# Covering an Oily, Charge-Studded Face: A Nanobody on a LAGLIDADG Protein

How does a small antibody domain hold a surface that is oily and charged at once? The target is an archaeal homing endonuclease LAGLIDADG domain-containing protein, or perhaps one domain of it; homing endonucleases are enzymes that cut DNA at long, specific sites. The site is built mostly from helices. Greasy residues (V80, I83, L95, L97, L98, I115, L122) sit among basic ones (R90, R91, K101) and acidic ones (E76, D105, E118), and a nearby loop adds R107, E109, I110 and D111. Each binder side chain must therefore either cover grease or answer a charge, and the two demands compete.

The binder is a nanobody, numbered sequentially along its chain. Structures and outcomes alike are computed from predicted complexes, judged at the interface; none is measured. Each design edits the best one so far, called the baseline.

Target sequence: MPKRIELAWAAGFFDGEGSISVVQRPHRAYWYPLVQVGNKERTPIERFREIIGTGFIFTRRQDRFNMWIAASKKAEHALVQIIPYLVVKRRQAQLALLARKCYSDGRREIDLVQIGREIRTLNSKKGRRLPIPDIRE

Starting nanobody: EVQLVESGGGVVQPGGSLRLSCAASGSNFSDNAMAWYRQAPGKQRELVALILWKSLRFSADSVKGRFTISRVNAKDTVYLQMNSLRPEDTALYYCYMEDLNVPGVRGYWGQGTLVTVSS

Predicted starting complex, target first:
């Protein structure tokens, strides 16, 4: 199992370079989390996968950009490990894990479209992308 | 360890209102999802409303526009405001809490508070 210091690094790297989304297949009412981390340097991408223990690395040939990708259960496995150490993307990770649970349980009372919308709002590059931190009461 | 205590149930006429409360103890309240479920006789327990963080709310279609979940983190309390109550809302209502950061860990349930809607 990865050590806390390794997971904290992976979370910090993911906070800076990562992306969380929920993929929707409307005709199938099908939702799954998709997580990615990218960098021009391959070494941190390889280290990230080694720490997480799953996911695929893809290198785009035209500019040699490296991406680690995980979907569905693999995305869940990654997020569960790093979420205690996330700062920037913690809320998106919580929503992605909720979407995974809702899909696997077949629960229709939770609006997966709303979850996807909230993740996109949190991911925005506009000023609202960096909301005031949640003050714990 | 973690305790959830519901209150506010009772008997009310159709069209009436009730406010349920759930006091939580023994956990970091603000990192948890808080929810209300209900179970009518002979039926499966169903989600009624869910709140994440301060204000991200989800609710069942059958209660949208009538029920509102809210939370006050400083009081470790979650509420369910139930308006325009109908006989089909009659059920035992449960408070539920789960840690969003540790999926697969079983959530916590309160003992339930009974809501009866009858004329």
């Amino acid at each position: 199992m990865p050590k806390r210091i390794e997971l904290a690094w992976a979370a910090g790297f993911f906070d800076g370079e990562g992306s969380i989304s929920v993929v929707q297949r409307p005709h199938r009412a099908y939702w799954y989390p998709l997580v990615q981390v990218g960098n021009k340097e391959r070494t941190p991408i390889e280290r990230f996968r080694e720490i997480i223990g799953t996911g695929f690395i893809f290198t785009r040939r035209q500019d040699r950009f490296n991406m680690w990708i995980a979907a569905s259960k693999k995305a869940e496995h990654a997020l569960v490990q790093i979420i205690p150490y996330l700062v920037v993307k913690r809320r998106q990770a919580q929503l992605a894990l909720l979407a995974r649970k809702c899909y696997s349980d077949g629960r229709r009372e939770i609006d997966l479209v709303q979850i996807g919308r909230e993740i996109r709002t949190l991911n925005s590059k506009k000023g609202r992308r960096l909301p005031i931190p949640d003050i714990r009461e | 360890e973690v305790q959830l205590v519901e209150s506010g149930g009772g008997v009310v006429q159709p069209g009436g209102s009730l406010r349920l409360s759930c006091a939580a103890s023994g956990s970091n309240f603000s990192d948890n999802a808080m929810a209300w479920y209900r179970q009518a006789p002979g039926k499966q327990r169903e989600l009624v409303a869910l709140i994440l963080w301060k204000s991200l709310r989800f609710s069942a279609d059958s209660v949208k526009g009538r029920f509102t979940i809210s939370r006050v983190n400083a009081k470790d309390t979650v509420y369910l405001q139930m308006n325009s109550l109908r006989p089909e809302d009659t059920a035992l209502y449960y408070c539920y809490m789960e840690d969003l950061n540790v999926p697969g860990v079983r959530g916590y349930w309160g003992q339930g508070t009974l809501v009866t809607v009858s004329s």

## E to Y at position 98

Q: Residue 98 sits in CDR3, the long third loop. What follows when its acid becomes an aromatic ring?

A: The edit is predicted to stabilize the complex, and Y98 joins the baseline. E98 forms a salt bridge with the target's K101; Y98 gives that up and rests against the target's L98. Elsewhere, the binder's D31 gains salt bridges with R90 and R91, while W53 loses a hydrogen bond to Q94. A ring probably suits greasy L98 better than a charge does.

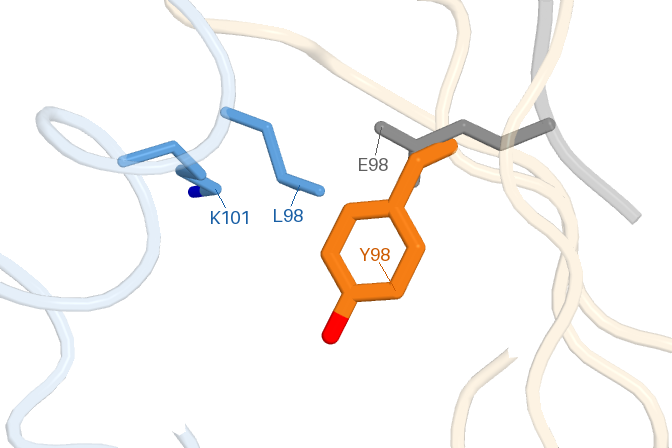
Close-up of E98Y with the target's L98 and K101 in blue, the old side chain gray and the new one orange. Throughout, dashed lines are the polar contacts of just the one model drawn; the description keeps to bonds found in a majority of the models.

## F to I at position 58

Q: F58 lies in CDR2, the second loop. Can a smaller, branched side chain replace the ring?

A: This design ranks lower, so F58 stays. F58 touches I110, D111, Q114 and I115 of the target, whereas I58 keeps only I110 and I115. The binder's L50 also moves from I110 to L98. The smaller side chain likely covers less of the patch.

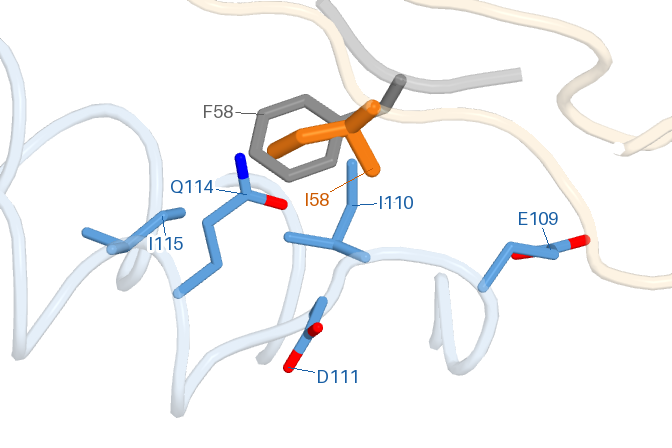
Close-up of F58I with the target's E109, I110, D111, Q114 and I115.

## F to L at position 58

Q: Leucine is also greasy, but more flexible than isoleucine. How does it fare at the same position?

A: It too is predicted to destabilize the complex, and the baseline is unchanged. L58 keeps I110, Q114 and I115 and loses only D111. Around it, D31 loses its salt bridge with R91 and L56 loses Q114, while W53 gains a hydrogen bond to Q94. As with isoleucine, the missing aromatic bulk is a plausible cause.

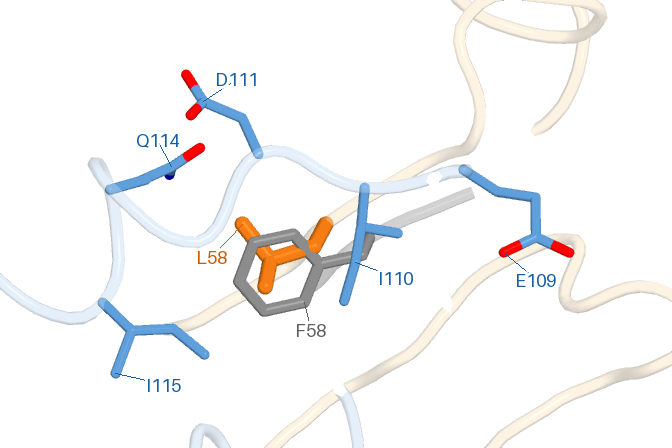
Close-up of F58L with the target's E109, I110, D111, Q114 and I115.

## L to P at position 56

Q: L56 is another CDR2 residue. What does a compact, rigid proline do there?

A: The edit is predicted to be damaging, and L56 is retained. L56 rests on the target's Q114 and E118; P56 holds no lasting contact. The whole binding pose shifts, and D31 loses its salt bridge with R90, L50 its contact with I110, and F58 its contact with D111. Proline's short side chain may simply reach too little of the surface.

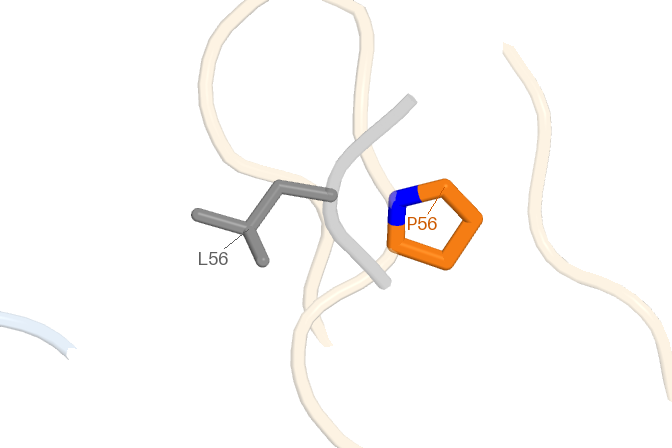
Close-up of L56P, with the old binder laid onto the new pose and no target residue near enough to be drawn.

## D to E at position 31, with L to R at position 56

Q: D31 sits in CDR1, the first loop. One edit lengthens its acid; the other puts a base in CDR2. Do they help together?

A: The pair ranks lower and is not kept. D31 bridges the target's R90 and R91, but E31 holds neither, despite carrying the same charge. R56 gains a salt bridge with E118 and gives up Q114. The binder's E46 also comes close to like-charged E109. The new charge pair probably doesn't repay those losses, though the edits' shares can't be separated.

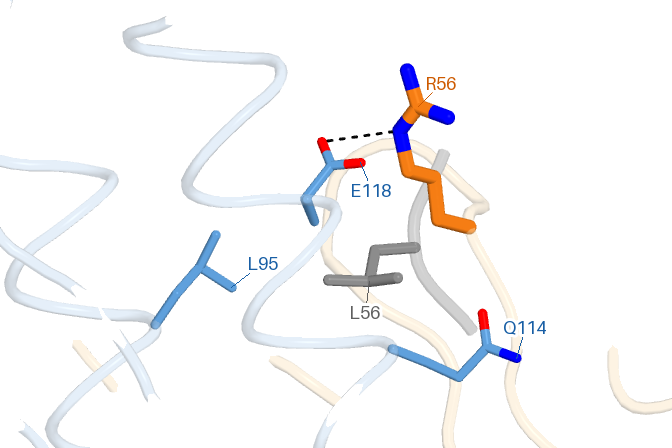
Close-up of L56R with the target's L95, Q114 and E118.

## D to N at position 31, with G to L at position 104

Q: Now the CDR1 acid becomes a neutral amide, and a CDR3 glycine gains a greasy side chain. What is the result?

A: The complex is predicted to be destabilized, so both residues revert. N31 loses the salt bridges with R90 and R91, leaving a faint touch on Q94. G104's backbone hydrogen bond to the target's E76 disappears, and L104 finds no stable partner. Nearby, P103 leaves V80 and V105 leaves L97. A neutral amide can't pair with arginine as an acid does, but the leucine may be equally to blame.

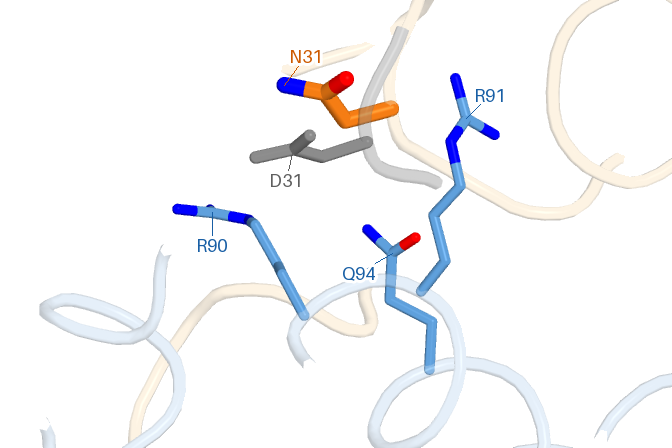
Close-up of D31N with the target's R90, R91 and Q94.

## L to F at position 56, with N to L at position 101

Q: Here a CDR2 leucine becomes aromatic, and a polar CDR3 residue becomes greasy. Does the surface welcome both?

A: Together they are predicted to be advantageous, and both join the baseline. F56 keeps Q114 and E118 and adds L95 and I115. N101 has only glancing contacts, while L101 settles against the target's I83. The pose shifts, and D31 keeps R90 but loses R91. Extra greasy surface facing greasy residues is the likely theme, though this design doesn't separate the two edits.

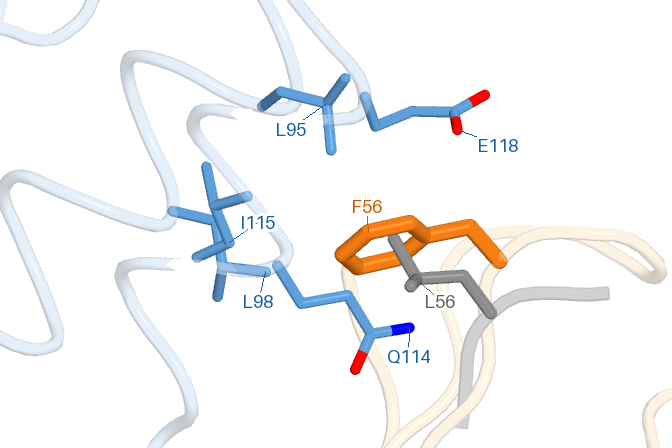
Close-up of L56F with the target's L95, L98, Q114, I115 and E118.

## D to P at position 31, with R to I at position 106

Q: One edit removes the CDR1 acid, the other a CDR3 base. How much is lost?

A: Almost nothing: the pair is predicted to be tolerated, ranking level with the baseline, which stays as it was. P31 loses the salt bridge with R90 but keeps a backbone hydrogen bond to Q94. I106 rests on the target's S104 and D105, where R106 only grazes K101. Y37 gains a hydrogen bond to R107, and W53 one to Q94. These gains may offset the lost charge pair.

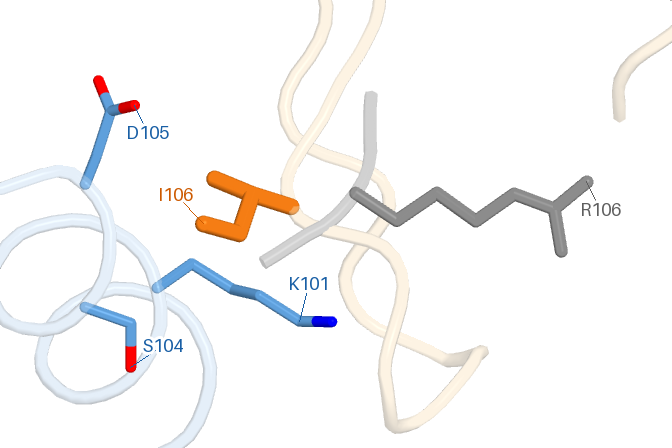
Close-up of R106I with the target's K101, S104 and D105.

## F to L at position 56, with F to I at position 58

Q: Both CDR2 rings become aliphatic. Can the patch spare them?

A: This design ranks lower, and both rings stay. L56 keeps only E118, losing L95, Q114 and I115. I58 holds Q114 and gains I115 but loses I110 and D111. R57's backbone hydrogen bond to Q114 also goes. Less aromatic coverage is a reasonable explanation, but which ring matters more is not settled here.

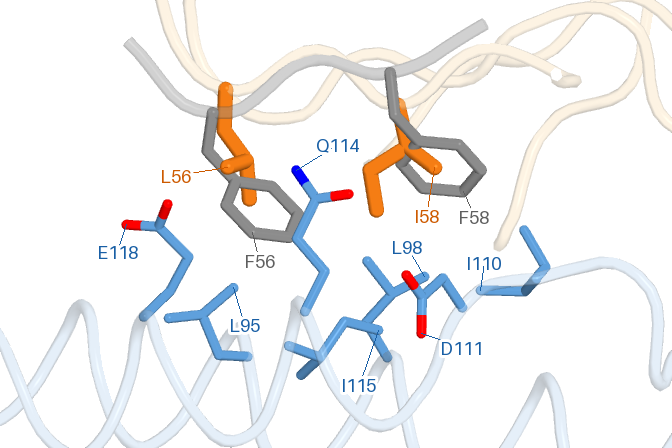
Close-up of F58I and F56L with the target's L95, L98, I110, D111, Q114, I115 and E118.

## D to Q at position 31, with L to E at position 101

Q: The CDR1 acid becomes a neutral amide, while the CDR3 leucine becomes an acid. Is the exchange neutral?

A: No, it is predicted to destabilize the complex, and neither edit is kept. Q31 loses the salt bridge with R90, though it keeps its backbone hydrogen bond to Q94 and adds a side-chain one. E101 leaves I83 and only skims V80. An acid is a poor match for greasy I83, which may explain part of the drop.

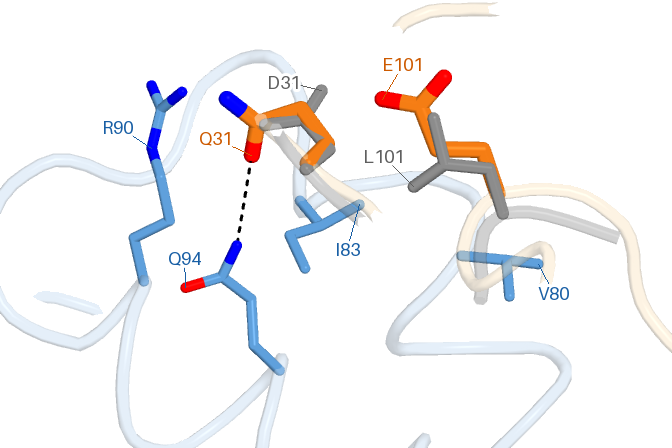
Close-up of D31Q and L101E with the target's V80, I83, R90 and Q94.

## Y to E at position 98

Q: The baseline has since gained F56 and L101. Can residue 98 now return to its original acid?

A: The reversal is predicted to be severely damaging, and Y98 stays. Y98 rests on the target's L98 and C102. With E98, the model gives no trustworthy placement, so contacts cannot account for the fall. It does agree with the earlier sign that a ring suits this spot better than a charge.

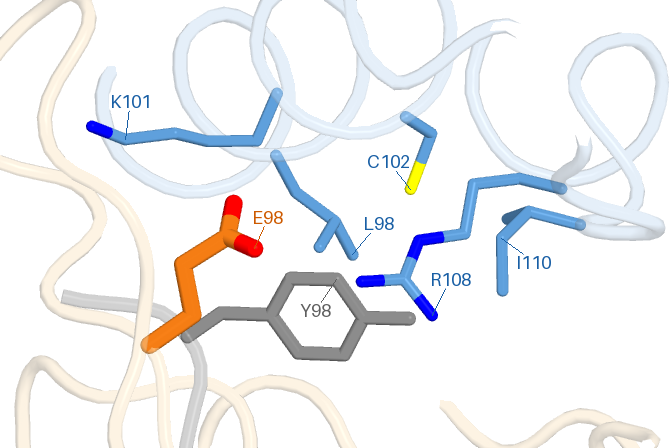
Close-up of Y98E, the variant laid onto the earlier design's pose, with the target's L98, K101, C102, R108 and I110.

## F to I at position 58, beside F56

Q: This edit was tried when position 56 held leucine. What does it do next to a phenylalanine?

A: It is now predicted to be tolerated, ranking about level, and the baseline keeps F58. I58 holds Q114 and gains I115 while losing I110 and D111. F56 also covers Q114 and I115, which may make the second ring less necessary. Since this edit alone costs little, the drop seen when both rings were replaced points toward the loss of F56.

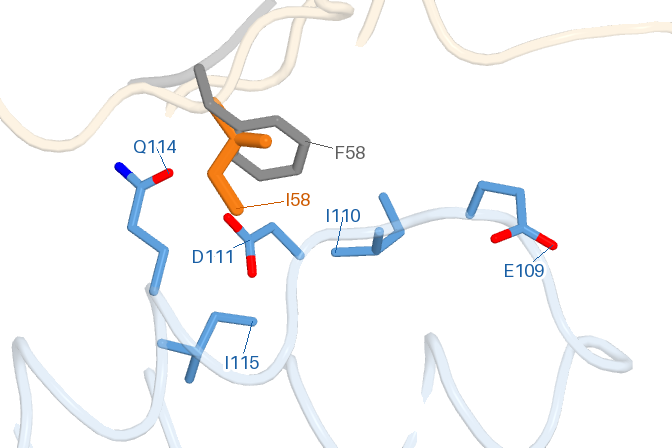
Close-up of F58I with the target's E109, I110, D111, Q114 and I115.

## W to F at position 53, with Y to D at position 98

Q: One edit trims a large CDR2 ring; the other puts a short acid in CDR3. Can the interface absorb both?

A: The pair ranks far lower and is dropped. W53 lies across the target's R91, Q94 and L95, and Y98 against L98 and C102. Neither replacement has a reliable modelled position. An acid at 98 was already badly damaging by itself, so D98 may suffice to explain this; the cost of W53F remains unknown.

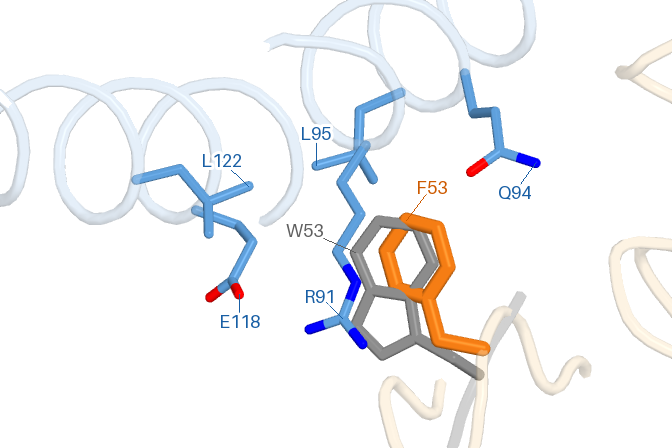
Close-up of W53F with the target's R91, Q94, L95, E118 and L122.

## F to I at position 58, with P to A at position 103

Q: The isoleucine returns, now with a CDR3 proline cut down to alanine. Does the company matter?

A: The pair is predicted to stabilize the complex, and both edits join the baseline. Yet the contacts thin out: I58 only brushes I110, D111 and Q114, while A103 keeps E76 and gives up V80. They do not explain the gain. Because F58I alone was neutral, P103A appears to bring the benefit, at least alongside I58.

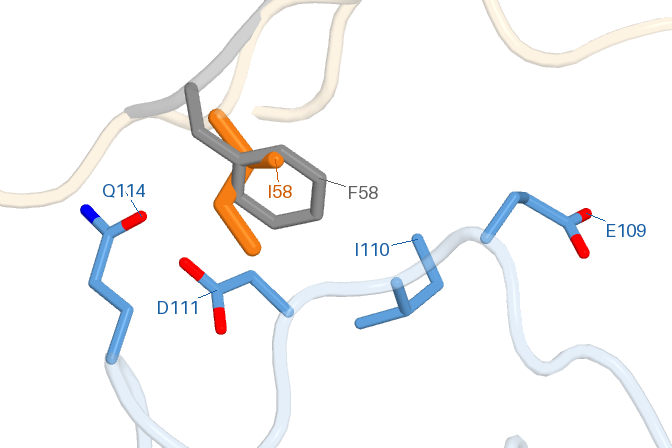
Close-up of F58I with the target's E109, I110, D111 and Q114.

## Y to E at position 98, with L to N at position 101

Q: Two CDR3 residues go back to their starting identities. Does the improved surrounding surface carry them?

A: It doesn't; the design ranks lower and is set aside. E98 lies against K101 and forms a salt bridge with R107, but Y98's contacts with L98 and C102 are gone. N101 loses I83 and keeps a faint touch on V80. The polar replacements probably leave greasy target surface poorly covered.

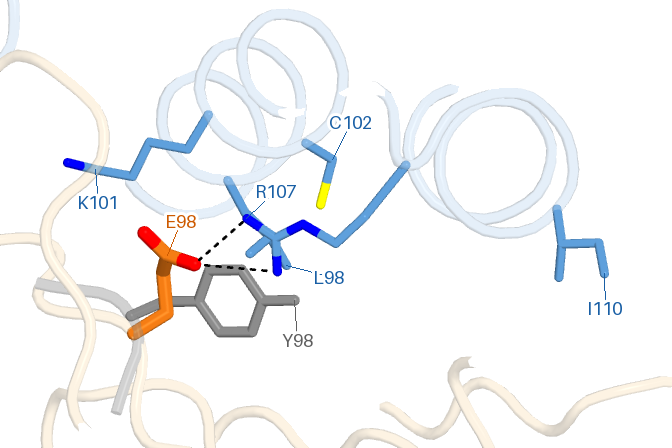
Close-up of Y98E with the target's L98, K101, C102, R107 and I110.

## L to V at position 52, with A to L at position 103

Q: One greasy CDR2 residue shrinks and one CDR3 residue grows. Is size alone important?

A: The pair is predicted to be severely damaging, and the baseline holds. V52 keeps L95 but loses Q94; L103 leaves E76 and merely grazes V80. The pose shifts, and D31 loses both its salt bridge with R90 and its backbone hydrogen bond to Q94. Altered side-chain size may upset the fit, but the blame can't be divided.

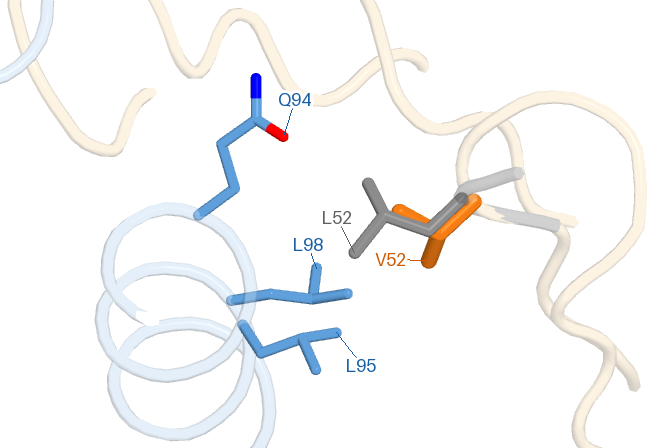
Close-up of L52V with the target's Q94, L95 and L98.

## Y to E at position 98, beside I58 and A103

Q: With L101 left in place, how does the acid alone behave on the current baseline?

A: It is predicted to destabilize the complex, so Y98 remains. E98 again contacts K101 and bridges R107, and G104 even gains a backbone hydrogen bond to E76. Against that, Y98's hold on L98 and C102 is lost, and A33 leaves L98. Greasy coverage seems to be worth more here than an added salt bridge.

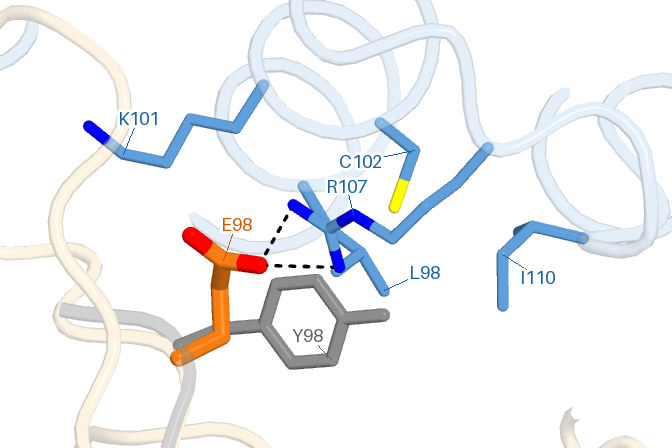
Close-up of Y98E with the target's L98, K101, C102, R107 and I110.

## F to H at position 56, with L to Y at position 101

Q: Both edits bring in rings with polar atoms. Is being aromatic enough?

A: Apparently not: the design ranks far lower and is rejected. H56 loses L95 and I115, keeping only light touches on Q114 and E118. Y101 trades I83 for a backbone hydrogen bond to Q94. The pose shifts, and D31 loses its contacts with R90 and Q94. Histidine's greater polarity may suit L95 and I115 poorly, though Y101 could share the blame.

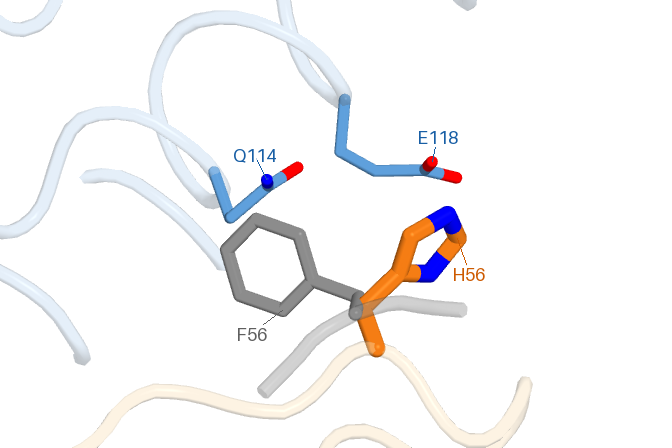
Close-up of F56H, the old binder laid onto the new pose, with the target's Q114 and E118.

## The best design

The overall best is the baseline carrying E98Y, L56F, N101L, F58I and P103A. It ranks far higher than the starting nanobody, by prediction only.

Final nanobody: EVQLVESGGGVVQPGGSLRLSCAASGSNFSDNAMAWYRQAPGKQRELVALILWKSFRISADSVKGRFTISRVNAKDTVYLQMNSLRPEDTALYYCYMYDLLVAGVRGYWGQGTLVTVSS

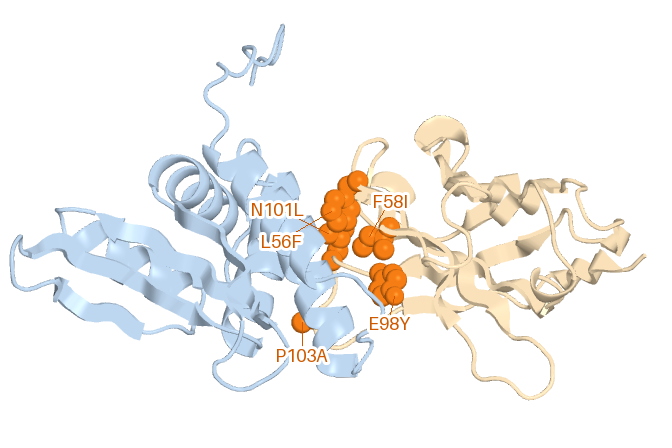
The whole final complex, target pale blue and binder pale orange, with side chains that differ from the start as orange spheres.

## What this target wants from a binder

The predictions favor greasy, well-fitted side chains over the target's helices. The clearest lesson is at position 98: tyrosine against the target's L98 and C102 outranks glutamate on every baseline tried, even when the acid finds a basic partner. Avoid an acid there.

At position 56, phenylalanine is favored across L95, Q114, I115 and E118. Proline is unfavorable, and arginine and histidine appear only in losing pairs. Position 58 depends on its neighbor: it wants phenylalanine beside L56 but accepts isoleucine beside F56.

Position 101 seems to want leucine against I83, since designs with asparagine, glutamate or tyrosine there rank lower, always with a second edit involved. At 103, small alanine looks best, for reasons the contacts don't show. L52 and W53 cover L95 and its surroundings in the final model; changes to them failed only in company, so keeping them is prudent rather than proven.

D31 can pair with R90, and glutamate, asparagine and glutamine all appear in losing pairs. Proline, however, was tolerated alongside R106I, so that salt bridge looks helpful rather than essential. In short, the predictions favor covering the grease first, and adding charge pairs only where they don't displace that cover.